Substitutions in a minibinder against thioredoxin

The target is bacterial thioredoxin: MSDKAVELNDDNFEESIKSGKVVLVDFWAEWCGPCKMLTPIIDELAKDFEGKAIISKVNVDNSPNIAQKYSIRSIPSILFFKDGNVEEQMVGVVPKEEITKTINDLM

The starting binder is: NYEEYKKEQLKGVEKFGKKEGKNSEKEIKQMLKDEKLAAEFFGLSEDETKEFMKDMEELLKEKLLNQ

A model of the two together, with the target as the first chain:
């Protein structure tokens, strides 16, 4: 899969969210139709924010403990981290413009 | 195809919902909106979308709104 977002899992999640950059985390799964609608948007954001913010994804089937830790009750869900803390959350399919504004506001 | 799409979506939502606890009414409305948009995006016919959405709504109601 030629996905531009950084894949996060148990091995690298904590390090990434504490990096000092704004970290977007897209929670998704292979079976999730709505999640696939966000994929091209997330890929564009990864290009737009390269070197500026970390655009990442977590597969909830592969990393269920991360999804549970942050109380992800539906997917897609997007969490915005700064310095290890959740600063914003978006639930469902959202426009790229709203995501971009939120990342810029948090930087 | 429609049957594979329906099977994967319903199964995944059911399995994930059992693990992650209750959803609010607002969250369920958002989930249903997104599922309809995705079905249309992936090319389900109007009749297929109606059937799929009926099954999805029943699943989400049973799963999360025991109130």
């Amino acid at each position: 899969m030629s996905d531009k977002a950084v894949e996060l899992n148990d091995d690298n999640f904590e390090e990434s969210i504490k990096s000092g950059k704004v970290v977007l985390v897209d929670f998704w799964a292979e079976w999730c139709g709505p999640c696939k609608m966000l994929t091209p948007i997330i890929d564009e954001l990864a290009k737009d924010f390269e070197g500026k913010a970390i655009i990442s994804k977590v597969n909830v089937d592969n990393s269920p403990n991360i999804a549970q830790k942050y109380s992800i009750r539906s997917i897609p869900s997007i969490l915005f981290f700064k310095d290890g803390n959740v600063e914003e959350q978006m639930v469902g399919v959202v426009p790229k413009e709203e995501i971009t504004k939120t990342i810029n506001d948090l930087m | 195809n429609y049957e594979e799409y329906k099977k994967e979506q319903l199964k995944g939502v059911e399995k994930f919902g059992k693990k992650e606890g209750k959803n609010s009414e607002k969250e369920i409305k958002q989930m249903l909106k997104d599922e309809k948009l995705a079905a249309e995006f992936f090319g389900l016919s109007e009749d297929e979308t109606k059937e799929f959405m009926k099954d999805m709504e029943e699943l989400l109601k049973e799963k999360l709104l025991n109130q």

All structures and binding outcomes here come from computational prediction, not from measurement.

1. D34N alters the binder's second helix, where D34 rests against target P34, G92 and V93 and hydrogen-bonds to the V93 backbone. Should it be adopted, the target is predicted to be held more weakly. N34 keeps the hydrogen bond and the G92 contact but no longer lies against P34 or V93. A charged carboxylate may anchor this backbone site better than a neutral amide. The starting design remains the current lead.

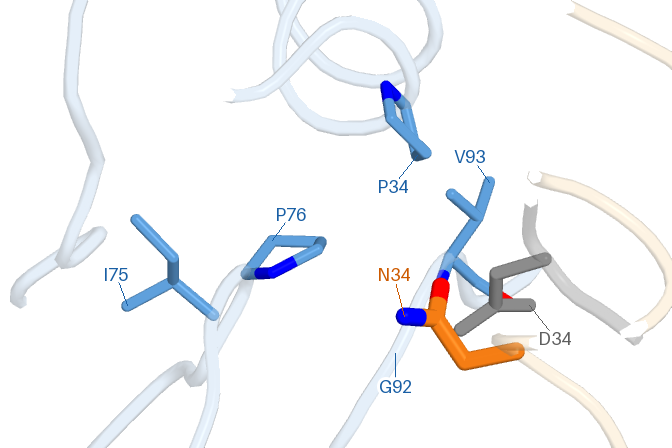
D34N near target P34, I75, P76, G92 and V93, with the old side chain in gray, the new one in orange and target residues in blue. Here and below, any dashes link polar atoms that lie close in one sampled model; a bond that most other predictions lack is treated as absent in the text.

2. M31Y replaces a second-helix methionine that lies against target S74. Here is what it does in the prediction: it lowers affinity. Y31 gives up S74 and only grazes target W31, P34 and I75. A flexible methionine probably settles into this space more easily than a rigid ring. M31 stays.

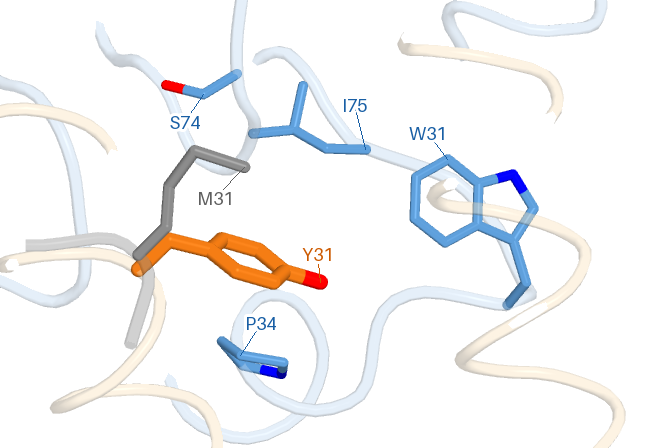
M31Y with target W31, P34, S74 and I75.

3. E35Q removes the charge from a second-helix residue touching target P34. The predicted call is better. Q35 keeps that contact, while binder E20 gains one with target R73 and binder Q9 loses one with target C32. Proline offers no partner for a carboxylate, so a neutral amide is plausibly less costly to shield from water here. This variant becomes the current lead.

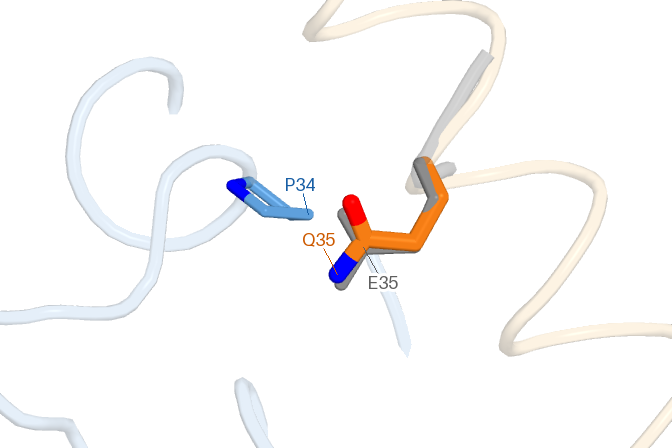
E35Q beside target P34.

4. G12A adds a methyl group in the first helix, where G12 just brushes target W31. Against the current lead, predicted binding is far weaker. The variant cannot be placed on the target with confidence. Alanine usually stabilizes a helix relative to glycine, so the likelier problem is space: the missing side chain may be what lets the tryptophan come close. G12 is kept.

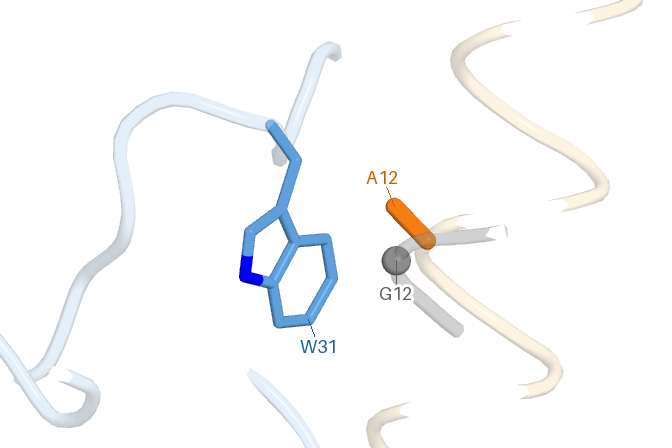
G12A beside target W31.

5. Q9F replaces a first-helix glutamine that hydrogen-bonds to the backbone of target W31 and G33. Adding it to the binder is expected to make binding weaker. F9 leans on W31 but cannot form those bonds, and despite some gains elsewhere, binder E8, E20 and A38 each lose a target contact. A bulky ring seems to suit this stretch of backbone less well than a slender polar chain. Q9 stays.

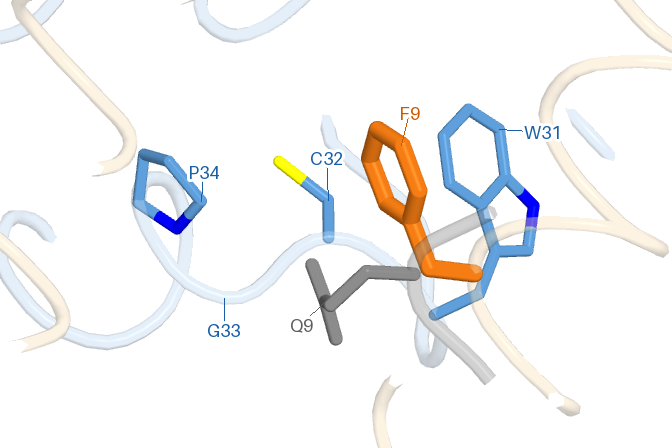
Q9F with target W31, C32, G33 and P34.

6. V13P changes a first-helix valine in contact with target W31. Evaluated for its computed effect on binding, it is strongly unfavorable. No reliable bound arrangement emerges. Proline lacks the backbone NH needed within a helix and probably distorts the segment facing W31, so this says more about the fold than about a need for valine. The current lead stands.

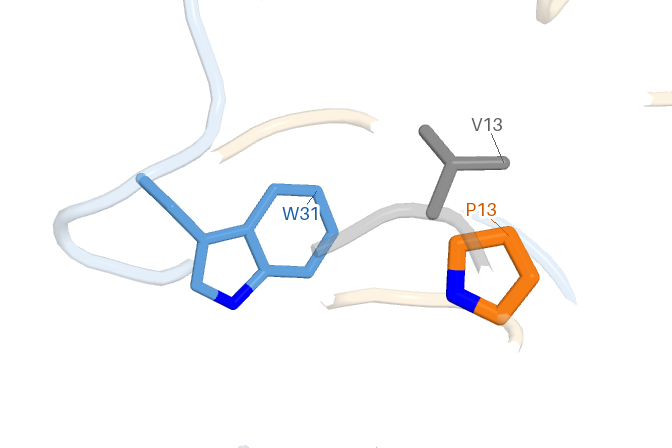
V13P beside target W31, with the variant laid onto the earlier design's pose.

7. Q35I puts a hydrophobic residue in place of the glutamine touching target P34. Should it be adopted, the model expects the target to be held far more weakly. The complex is too uncertain for contacts to be read. Although a nonpolar group looks a natural partner for proline, isoleucine branches close to the backbone and may crowd this spot. Q35 is retained.

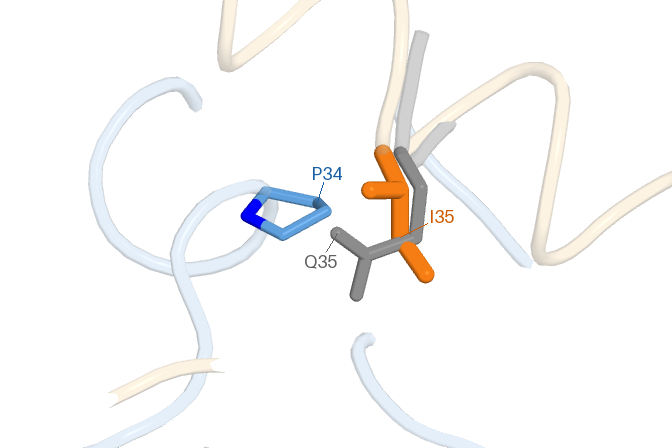
Q35I beside target P34.

8. F42P replaces a second-helix phenylalanine that lies against target G33 and K36. Here is its computed effect: it leaves affinity about unchanged. P42 makes no lasting contact with the target, so the ring's contacts appear dispensable. Proline may be tolerated because the position is near the end of the helix, with little left to disrupt. The current lead keeps F42.

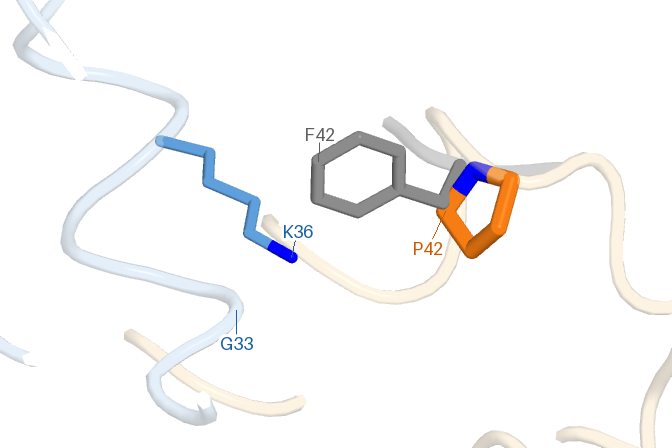
F42P with target G33 and K36.

9. K29E reverses the charge of a second-helix residue that has no stable contact with the target. The predicted call is far better. E29 does not engage the target either, and binder E20 loses its hold on target R73, so the contacts do not explain the gain. One possibility is that glutamate steadies the helix by pairing with the binder's own K26 and K33. The current lead now carries K29E/E35Q.

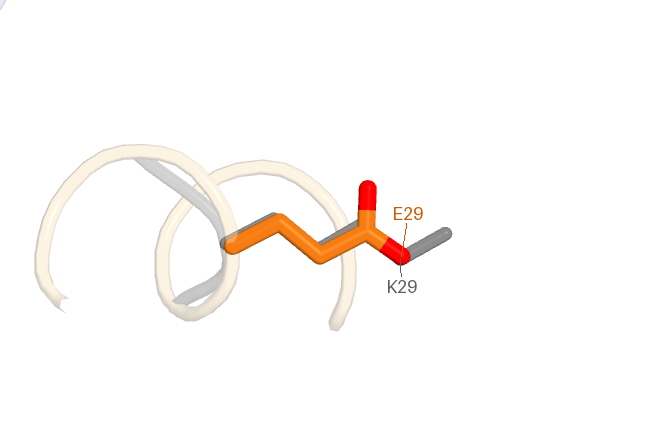
K29E, with no target residue close enough to be drawn.

10. Q9H returns to the glutamine that hydrogen-bonds to the backbone of target W31 and G33. Compared with the current lead, modelled binding is far weaker. Yet H9 keeps those bonds and also presses against W31, C32 and G33, while binder Q30 loses target V91. The contacts alone do not account for so large a drop. Together with Q9F, it suggests that a ring fits poorly here even when it can hydrogen-bond. Q9 stays.

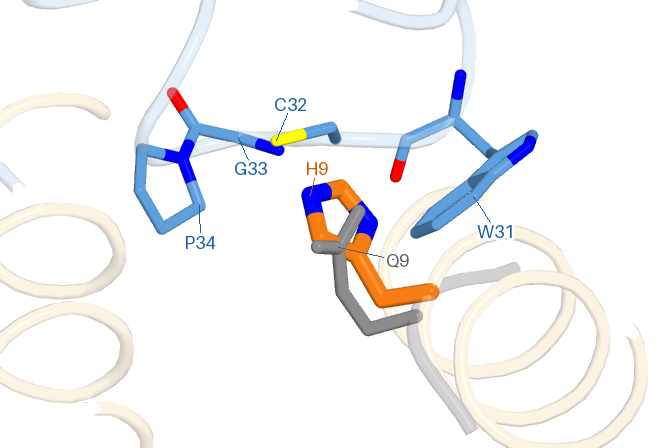
Q9H with target W31, C32, G33 and P34.

11. E20Q/Q35H changes both helices. E20, in the first, only skims target P64, A67, Q68, I72 and R73, while Q35 touches target P34. Adding the pair is predicted to make binding tighter. Q20 hydrogen-bonds to the backbone of A67 and I72 and rests against A67 and Q68, and H35 keeps the P34 contact. An amide can donate hydrogen bonds to backbone carbonyls, as a carboxylate cannot, which may help, but neither substitution can be credited separately. The current lead becomes E20Q/K29E/E35H relative to the start.

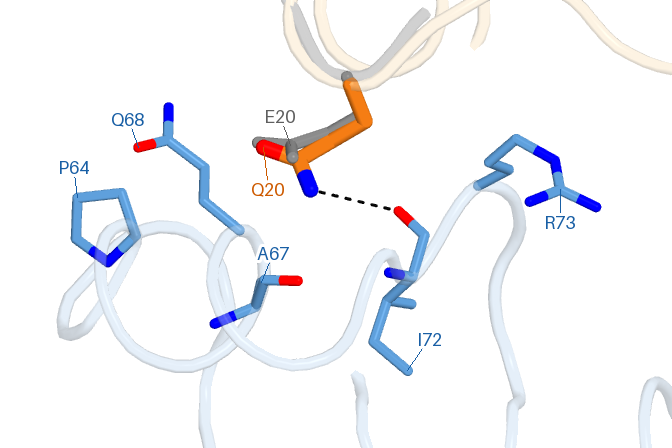
E20Q with target P64, A67, Q68, I72 and R73.

12. E8R/Q30N alters E8, which lies against target W31 from the first helix, and Q30, which grazes target V91 and G92 from the second. On evaluation, the predicted effect on binding is strongly unfavorable. R8 only brushes W31, and N30 has no persistent target contact. Binder V13 also loses W31, and binder Q20 loses its A67 hydrogen bond and Q68 contact. The interface appears to loosen broadly, though this variant cannot show which substitution is responsible. Neither is kept.

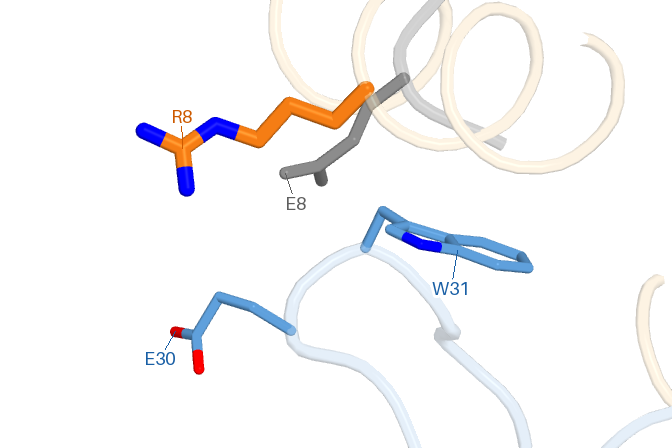
E8R with target E30 and W31.

13. E27A truncates the second-helix glutamate that forms a salt bridge with target R73. Should it be adopted, the target is expected to be held far more weakly. The prediction no longer settles on a dependable complex. Alanine suits a helix but cannot pair with arginine, so the salt bridge is probably important for positioning the binder. E27 stays.

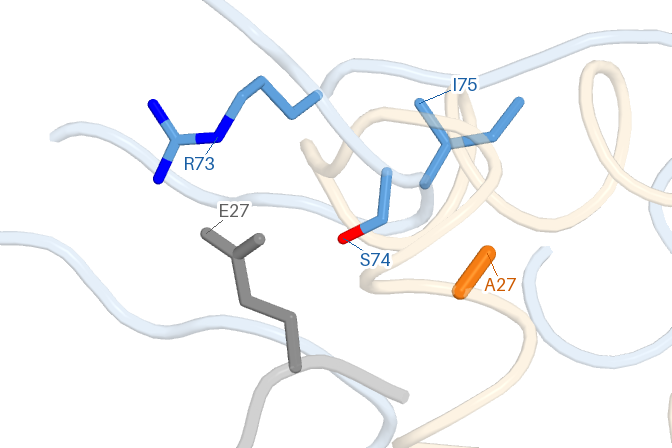
E27A with target R73, S74 and I75, the variant laid onto the earlier design's pose.

14. F16M changes the first-helix residue nestled among target W31, V60, I72, R73, S74 and I75. Here is what the model says it does: it keeps affinity about the same. M16 reaches all the same residues, while binder Q20 shifts its hydrogen bonds to the backbone of target P64 and Q68. This largely nonpolar pocket seems to need hydrophobic bulk more than an aromatic ring. The current lead keeps F16.

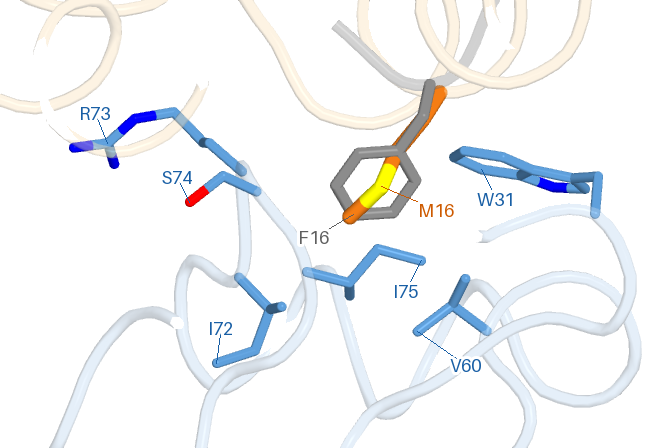
F16M among target W31, V60, I72, R73, S74 and I75.

15. Q9W/G12V enlarges two first-helix residues: Q9, hydrogen-bonded to the backbone of target W31 and G33, and G12, in slight contact with W31. The predicted call is far worse. No trustworthy binding mode is found. Crowding around W31 would agree with the earlier variants at both positions, although the two effects cannot be separated here. The current lead is unchanged.

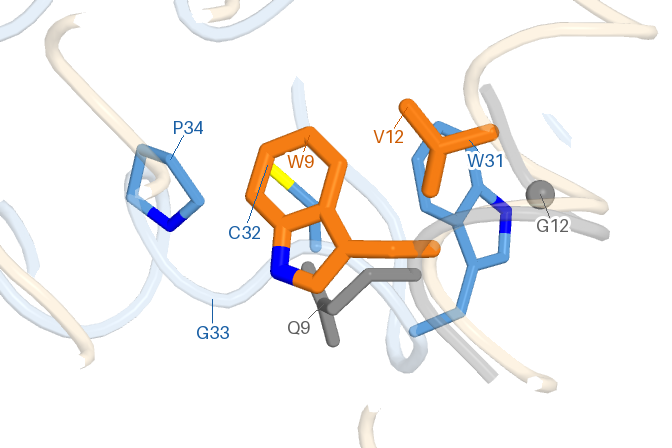
Q9W/G12V with target W31, C32, G33 and P34, the variant laid onto the earlier design's pose.

16. H35E restores the starting glutamate where H35 touches target P34. Against the current lead, computed binding is far weaker. The binder's placement becomes uncertain, so no new contacts can be assigned. The direction agrees with variant 3 and supports the inference that a negative charge is unwelcome beside P34, though it is unclear why the penalty is so large in this background. H35 stays.

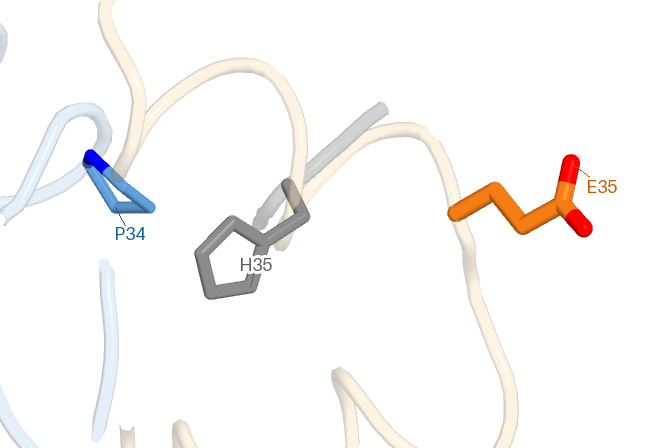
H35E beside target P34, with the variant laid onto the earlier design's pose.

17. E8R, this time alone, reverses the charge of the first-helix residue lying against target W31. Adding it is predicted to make essentially no difference to binding. R8 maintains the contact, presumably because either side chain can lay its methylene groups against the ring. The loss in variant 12 therefore points to Q30N, or to the combination, rather than to E8R by itself. E8 is retained.

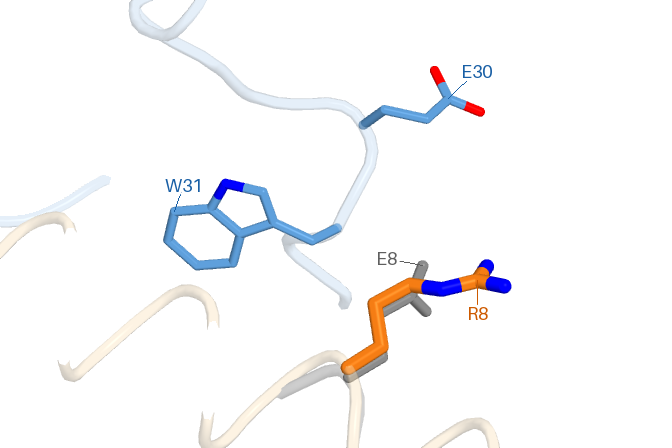
E8R on its own, with target E30 and W31.

18. K19I/F42K changes K19, which grazes target P64 and Q68 from the first helix, and F42, which rests on target G33 and K36. The pair's computed effect on binding is neutral. Neither new residue holds a target contact. Binder Q20 moves its hydrogen bonds to the backbone of target P64 and Q68, and binder A38 loses target M37. Both positions look peripheral, as F42P already suggests for one, although offsetting effects are possible. The current lead stands.

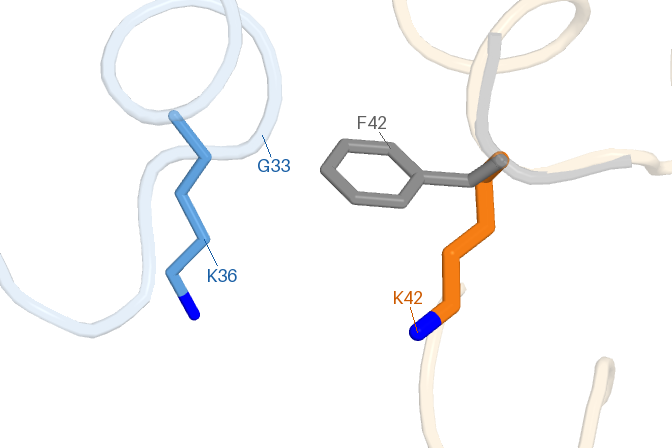
F42K with target G33 and K36.

The best design overall is variant 11, which carries E20Q/K29E/E35H. It has a confidently modelled interface and is predicted to bind far better than the start.

Its sequence is: NYEEYKKEQLKGVEKFGKKQGKNSEKEIEQMLKDHKLAAEFFGLSEDETKEFMKDMEELLKEKLLNQ

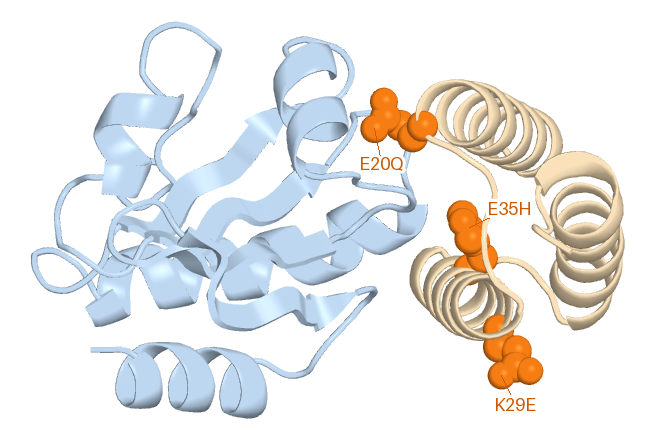
The whole final complex, with the target in pale blue, the binder in pale orange and the side chains that differ from the start as orange spheres.

What does this target want from a binder? On the first helix, the predictions favor a close fit around target W31: glycine at binder position 12, an unbroken helix at V13, and glutamine at 9 to hydrogen-bond with the target backbone. Position 16 fills the neighboring pocket and takes a large hydrophobic side chain, either phenylalanine or methionine. Glutamine at 20 reaches the backbone of target A67 and I72, though its benefit is seen only together with H35.

On the second helix, they favor glutamate at 27 to pair with target R73, methionine at 31 against target S74, and aspartate at 34 against the backbone of target V93. Position 35, beside target P34, does best with glutamine or histidine. Glutamate at 29 is strongly favored even though it makes no steady contact. Binder L37, A38 and F41 cover target M37 but are untested, while positions 8, 42 and probably 19 tolerate change.

The predictions argue against rings at 9, added bulk at 12, proline at 13, tyrosine at 31, glutamate or isoleucine at 35, and removing the acidic group at 27 or 34. Shortening Q30 to asparagine is also suspect.